Reading a minibinder interface on an Lrp/AsnC regulator

A phenylalanine on a strand of the target, touched by four side chains of the starting binder, marks the centre of this site. The target is an Lrp/AsnC family transcriptional regulator from a Chloroflexota bacterium. All structures and effects on binding described here come from computation, not experiment.

Target sequence: MLDNLDLNIIQILEEDGRQRFVDIAARMGVAEGTIRKRVKKLLDGNIIKIKAYPNPKRLGFNVIAVMGLQVQMSALRHVAQILEAKPSVQWLAFVTGRYDMLALVIEKTTEDLSRFIEREISAIPSITKTETFINLDVVKGLMSNTIGLIESLKTAKR

Starting minibinder: DNSEYKSYQIFQNEKGTFILIIFDGEDPYVVLDSDGELDLYQTKEDALDVAEDVIETGDYDLAKV

Predicted complex (target, then binder):
């Protein structure tokens, strides 16, 4: 189903997803309308995805933390349901060993993180221990899901 | 390996313990020790060494988060 033009388009967009169709067309020696149709086919067919990876710091979220949680075993799934609904919780995972769950939490300030812990985490009695790990560095990689953060900026209320 | 497709983030708690999150594209993973438990590091350098080894070799036990 994919021909050599399709494969070349994929390679070009892997290098830079912002490539203009006119520039791709010039490189390939074809009409811009041909490139536009091919890229649409690739996107509609789920052969490629093109995504924005917002920088949380540029959106005002300056505190990125992982929380290690010890949770009463009988309450694991209940706690997970509560936490994954919270806008500050970007992802949540069950783990074994020192912790039962890990949560990635993003907030605007350290005061907001402290408030989140006091109001949201401490209110859950089946969480028996928390440890907070602050992000030191992002060597390579972007936050993969900022939809919840953006929605919290739009709908932020008391 | 395809180190260009993987990245990592390092986090530290107030006691100086570190954890490592590995990204394979968009997907986050944690590193597991030989007992299948979350691996923890006592120095940033140890976490960095593991991160580079995971990217270079791919021989580590990873669990998707």
């Amino acid at each position: 189903m994919l021909d050599n033009l399709d494969l070349n388009i994929i390679q070009i967009l892997e290098e830079d997803g912002r490539q203009r169709f006119v520039d791709i067309a010039a490189r390939m020696g074809v009409a811009e309308g041909t490139i536009r149709k091919r890229v649409k086919k690739l996107l509609d067919g789920n052969i490629i995805k093109i995504k924005a990876y917002p920088n949380p710091k540029r959106l005002g979220f300056n505190v990125i933390a992982v929380m290690g949680l010890q949770v009463q075993m009988s309450a694991l799934r209940h706690v997970a349901q509560i936490l994954e609904a919270k806008p500050s919780v970007q992802w949540l995972a069950f783990v074994t060993g020192r912790y039962d769950m890990l949560a990635l939490v993003i907030e605007k300030t350290t005061e907001d993180l402290s408030r989140f812990i006091e109001r949201e985490i401490s209110a859950i009695p089946s969480i028996t221990k928390t440890e907070t790990f602050i992000n030191l560095d992002v060597v390579k990689g972007l936050m993969s899901n900022t939809i919840g953060l953006i929605e919290s900026l739009k709908t932020a209320k008391r | 390996d395809n180190s260009e497709y993987k990245s990592y983030q390092i986090f530290q708690n107030e006691k100086g313990t570190f954890i490592l999150i590995i990204f394979d594209g968009e997907d986050p993973y944690v590193v597991l020790d030989s007992d299948g438990e979350l691996d923890l590091y006592q120095t940033k350098e140890d976490a960095l060494d593991v991160a580079e080894d995971v990217i270079e070799t791919g021989d580590y036990d990873l669990a998707k988060v």

That phenylalanine is target F133, and the binder's first strand pairs with the stretch just beyond it. Substitutions are always in the binder. Each mutant is compared with the parent sequence, meaning the best design so far.

Mutant 1. Binder N13, in the first strand, touches target F133, and the loop residue V65 rests on target W91 and A93. What do N13G and V65Q do? Result: Predicted binding is reduced, and no reliable pose emerges. Glycine may loosen the strand, or polar glutamine may suit the hydrophobic patch poorly.

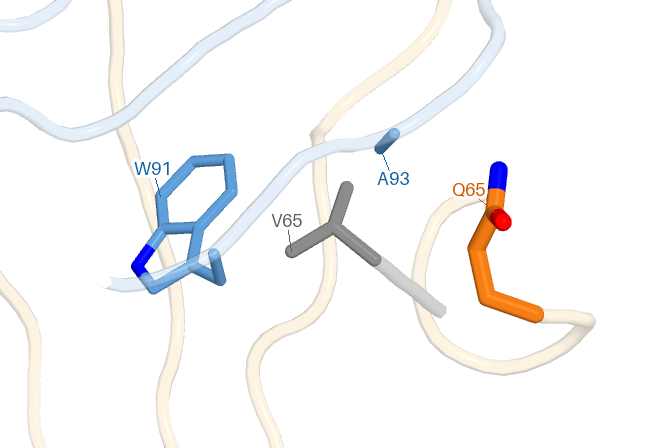
V65Q is overlaid on the parent pose near target W91 and A93, with the old side chain gray, the new one orange and target residues blue. Throughout, dashed lines are the polar contacts of just the one model drawn; the description keeps to bonds found in a majority of the models.

Mutant 2. The backbone of binder I10 hydrogen-bonds to target N135 and L136, while the loop residue E14 grazes target T132. How do I10V and E14D fare? Result: Predicted binding is essentially unchanged, so the parent stays. V10 keeps both bonds, as expected of another strand-friendly residue, and D14 remains peripheral.

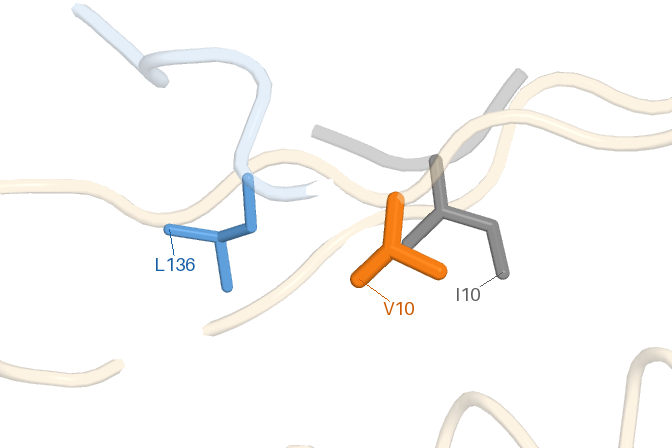
I10V is shown beside target L136.

Mutant 3. In the binder's first strand, Q9 touches target V138 and N13 touches target F133. What follows from Q9Y and N13S? Result: Predicted affinity holds about level, and neither is kept. Y9 additionally reaches target M143 and S13 reaches target E131, but binder S7 loses its hydrogen bond to target K140, perhaps offsetting the gains.

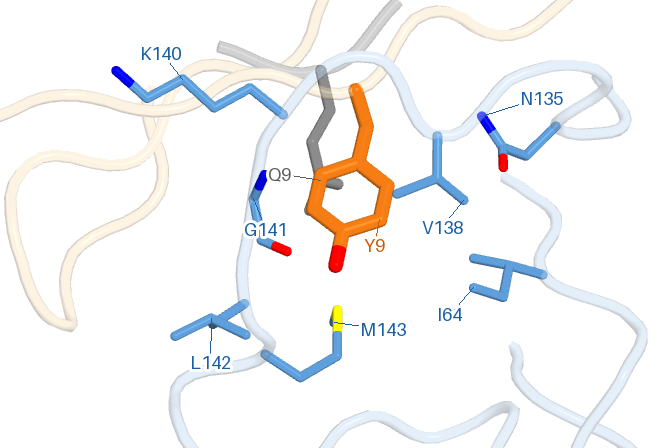
Q9Y is shown among target residues including V138 and M143.

Mutant 4. Binder Y8 lies on target V139 and pairs with the backbone of target K140. Binder F11 nestles among target I64, A65, V66, L104, F133, I134 and N135. What about Y8F with F11I? Result: The mutant underperforms in silico and has no dependable pose. Isoleucine probably fills this largely hydrophobic pocket less well than a ring, though the lost Y8 hydroxyl could contribute.

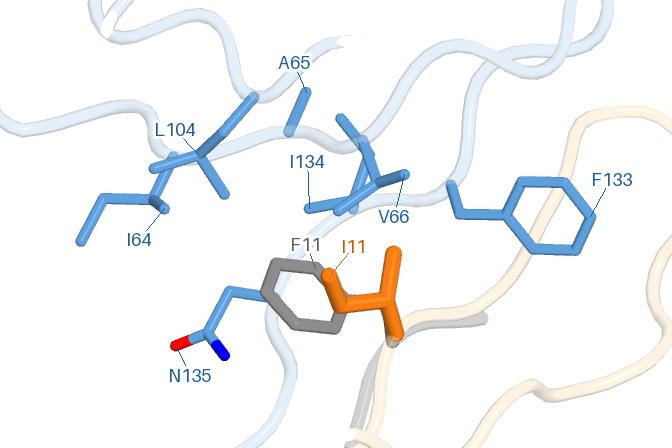
F11I is overlaid on the parent pose amid target residues including V66, L104 and F133.

Mutant 5. The binder's loop residue K6 brushes target K140, and N13 meets target F133. What is the effect of K6N and N13R? Result: Predicted affinity decreases, with the pose left uncertain. Arginine may be too long for a spot where asparagine and serine fit, but its effect cannot be separated from that of K6N.

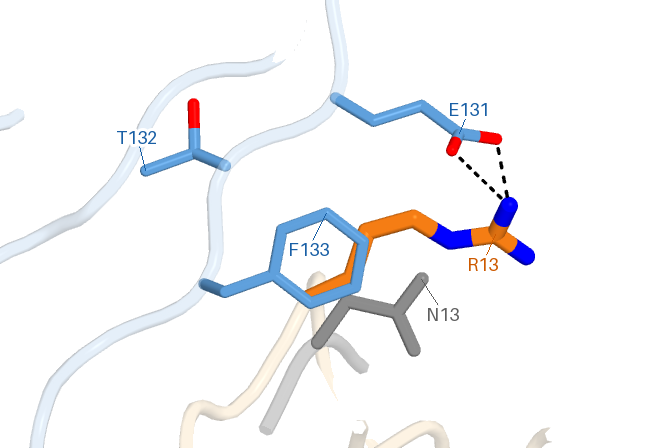
N13R is shown near target E131, T132 and F133.

Mutant 6. Binder S7 hydrogen-bonds to the backbone of target K140, and the loop residue L38 sits against target Y99 and L102. How do S7K and L38Y compare? Result: The mutant is predicted to bind more weakly, without a trustworthy pose. Lysine would bring positive charge near target K140, and tyrosine may crowd the space that leucine occupies.

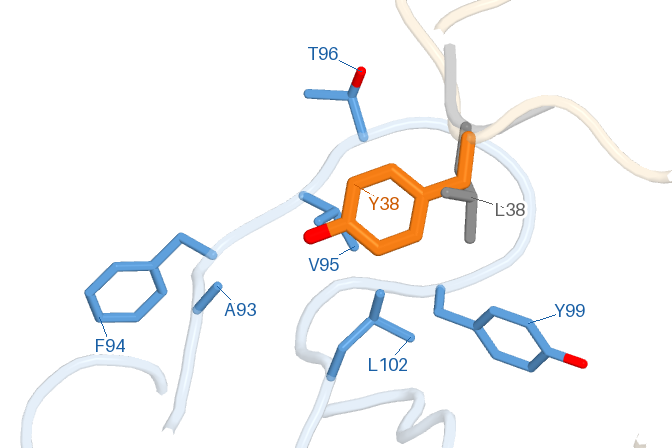
L38Y is overlaid on the parent pose near target residues including Y99 and L102.

Mutant 7. Binder I10 pairs with target L136, and the loop residue E37 lies against target G97. What do I10Q and E37A bring? Result: The pair is expected to reduce affinity, and placement is uncertain. Glutamine favors strands less than isoleucine or valine does, while alanine offers less surface for contact. Either could matter.

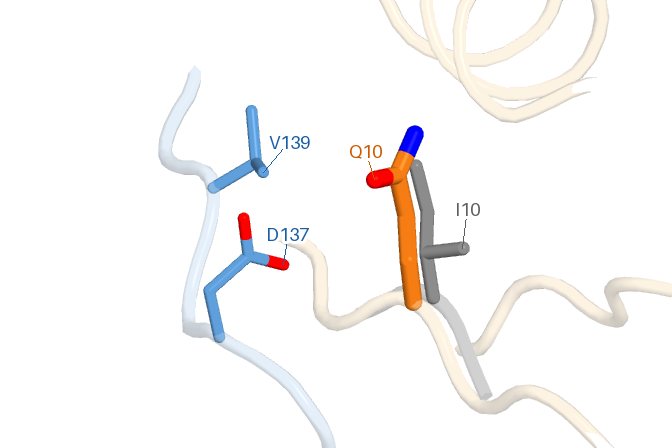
I10Q is shown near target D137 and V139.

Mutant 8. Binder F11 fills the pocket beside target F133, and I21, in the second strand, touches target W91. What happens with F11N and I21L? Result: Predicted binding is reduced, and no pose is convincing. A small polar amide in a hydrophobic pocket is the likelier culprit, although leucine also reshapes the contact at position 21.

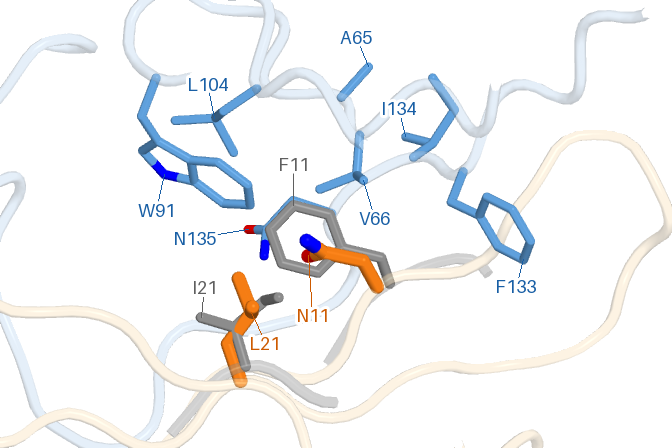
F11N and I21L are overlaid on the parent pose near target residues including V66, W91 and F133.

Mutant 9. Binder K6 skims target K140, while Q12 pairs with the backbone of target I134 and leans on target L136. How do K6G and Q12E fare? Result: The mutant outperforms in silico and becomes the parent sequence. E12 retains the contacts of Q12. The pose shifts, and binder Y8 gains side-chain contact with target K140 as S7 loses its hydrogen bond there. Removing a lysine near target K140 may ease repulsion, though neither substitution is tested alone.

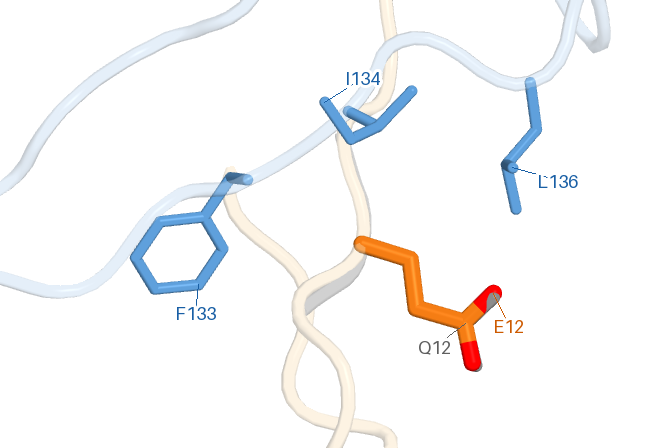
Q12E is shown beside target F133, I134 and L136.

Mutant 10. Binder F11 occupies its pocket, and E37 now touches target T96 and G97. What do F11I and E37W do? Result: Predicted affinity decreases sharply, and the pose is unresolved. Every mutant lacking F11 has fallen behind, which points to the pocket, but tryptophan may also be too bulky against the target loop.

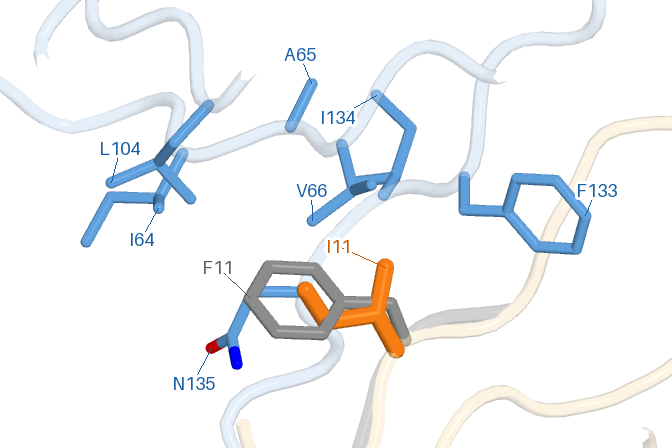
F11I is overlaid on the parent pose amid target residues including I64, V66 and F133.

Mutant 11. Binder E12 contacts target I134 and L136, and I21 rests on target W91. What follows from E12Y and I21W? Result: The mutant is predicted to bind far more weakly, with no credible pose. Two large rings may overcrowd the interface, and the loss of negative charge could also count.

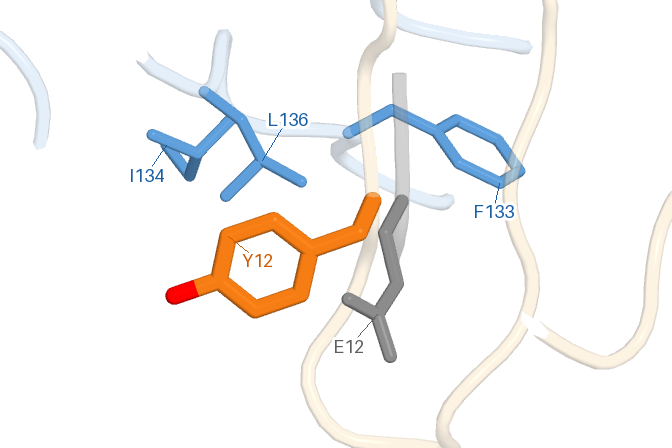
E12Y is shown beside target F133, I134 and L136.

Mutant 12. Binder F23, in the second strand, has no lasting target contact, and E37 lies on target T96 and G97. What about F23Y with E37K? Result: Predicted binding is improved, and both are carried forward. In a shifted pose, Y23 hydrogen-bonds to the backbone of target G141, a plausible benefit of its hydroxyl. K37 keeps the loop contacts despite the reversed charge, perhaps because it too is long and flexible. Binder K15 comes near the like-charged target R98.

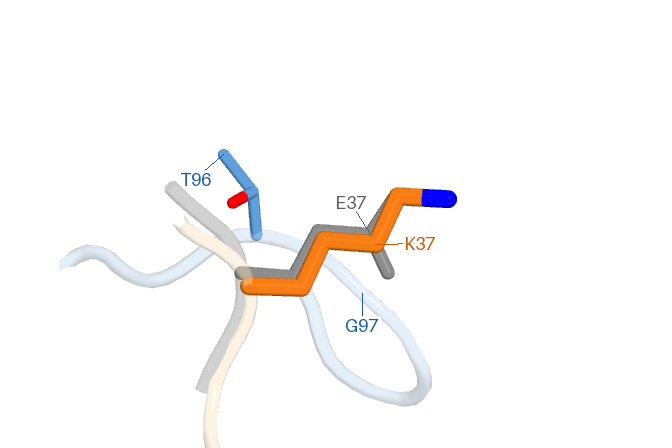
E37K is shown against target T96 and G97.

Mutant 13. In the current parent, binder S7 touches target V139 and K140, and Q9 touches target L142. How do S7V and Q9E compare? Result: Predicted affinity decreases. V7 only grazes target V139, E9 moves to target V138, and binder I10 loses its bond to target N135. A charge among these hydrophobic residues may unsettle the strand, as may the reduced contact at position 7.

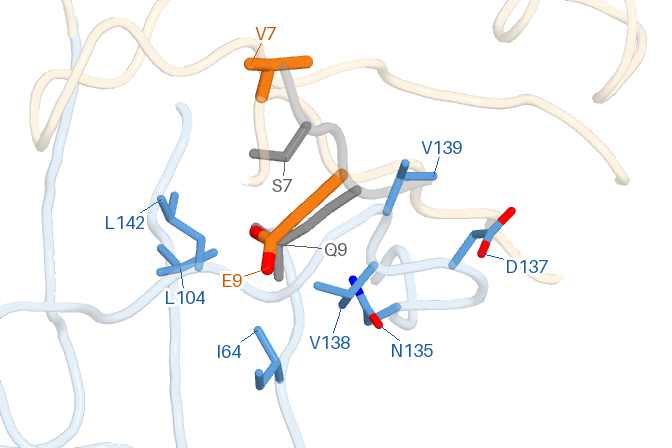
Q9E and S7V are shown near target residues including V138, V139 and L142.

Mutant 14. Binder Q9 meets target L142, and I19, in the second strand, meets target F133. What do Q9F and I19L bring? Result: They are expected to enhance affinity, and both join the parent sequence. F9 covers target V138, L142 and M143, while L19 spans target V66, L102 and F133. Binder Y23 also gains a hydrogen bond to target W91. Wider hydrophobic packing probably helps, though the neutral outcome with Q9Y cautions against crediting the ring alone.

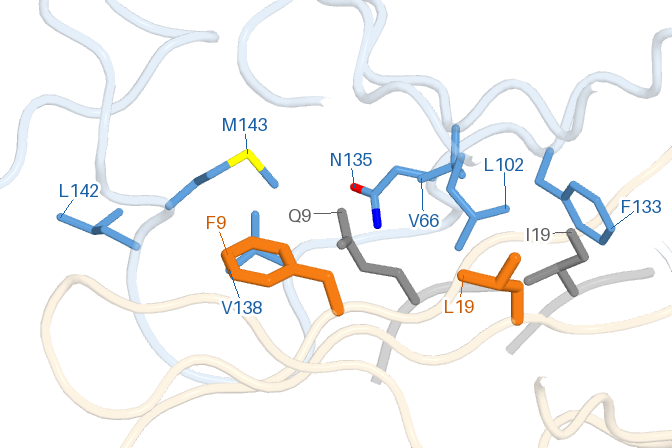
Q9F and I19L are shown among target residues including V66, L102, F133, V138 and M143.

Mutant 15. Binder D1 makes no persistent target contact, and E14 just reaches target T132. What is the effect of D1P and E14I in these loops? Result: The mutant underperforms in silico. P1 stays clear of the target and I14 remains marginal, so the contacts do not explain the decline.

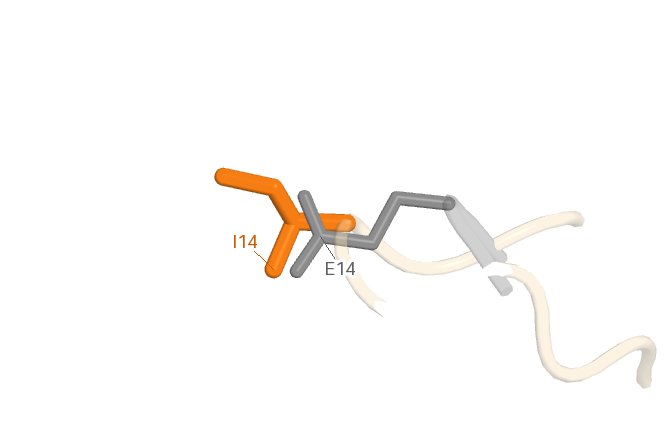
E14I is shown with no target residue close enough to draw.

Mutant 16. The binder's loop residue N2 has no stable target contact, and V30, in the third strand, lightly touches target V95 and L102. How do N2S and V30L fare? Result: The mutant is predicted to bind more tightly, and both are kept. S2 stays away from the target, while L30 packs against target L102. Its longer side chain probably closes a gap.

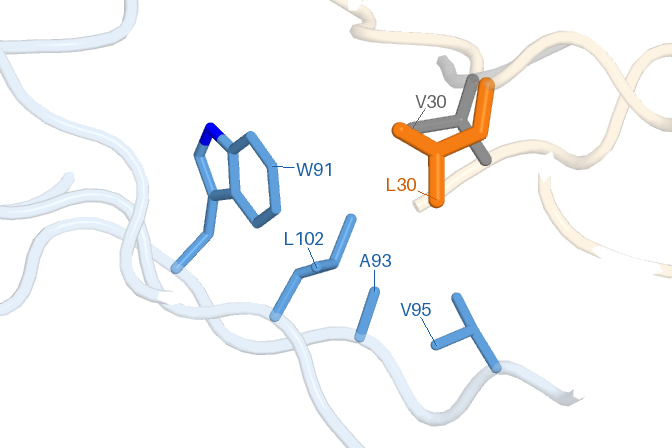
V30L is shown near target W91, A93, V95 and L102.

Mutant 16 is the best design overall and far outperforms the start in silico, with a confidently modelled interface. It carries N2S, K6G, Q9F, Q12E, I19L, F23Y, V30L and E37K.

Final sequence: DSSEYGSYFIFENEKGTFLLIIYDGEDPYLVLDSDGKLDLYQTKEDALDVAEDVIETGDYDLAKV

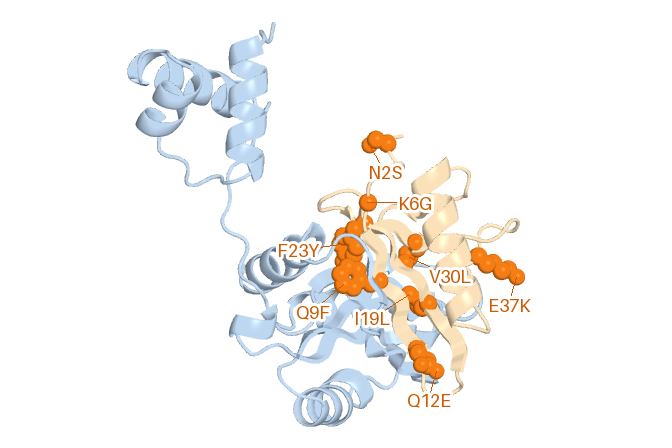
The final complex shows the target in pale blue, the binder in pale orange and the side chains that differ from the start as orange spheres.

What does this target want? The predictions favor a binder strand whose positions 8, 10 and 12 pair with the backbone of target K140, L136 and I134. Phenylalanine at binder position 11 fills the main pocket, and isoleucine or valine suits position 10. Around this core, they favor leucines at binder positions 19, 30 and 38 against target L102, and medium-sized hydrophobic residues at 21 and 65 against target W91. Binder F9 and Y23 belong to improved mutants, but their roles are less settled: in the final model F9 lies on target V139, and the Y23 hydrogen bonds do not persist.

The predictions disfavor smaller or polar replacements for binder F11, added bulk at positions 12, 21, 37 and 38, glutamate at 9, and lysine near target K140. Because every substitution comes with a partner, each of these preferences remains an inference.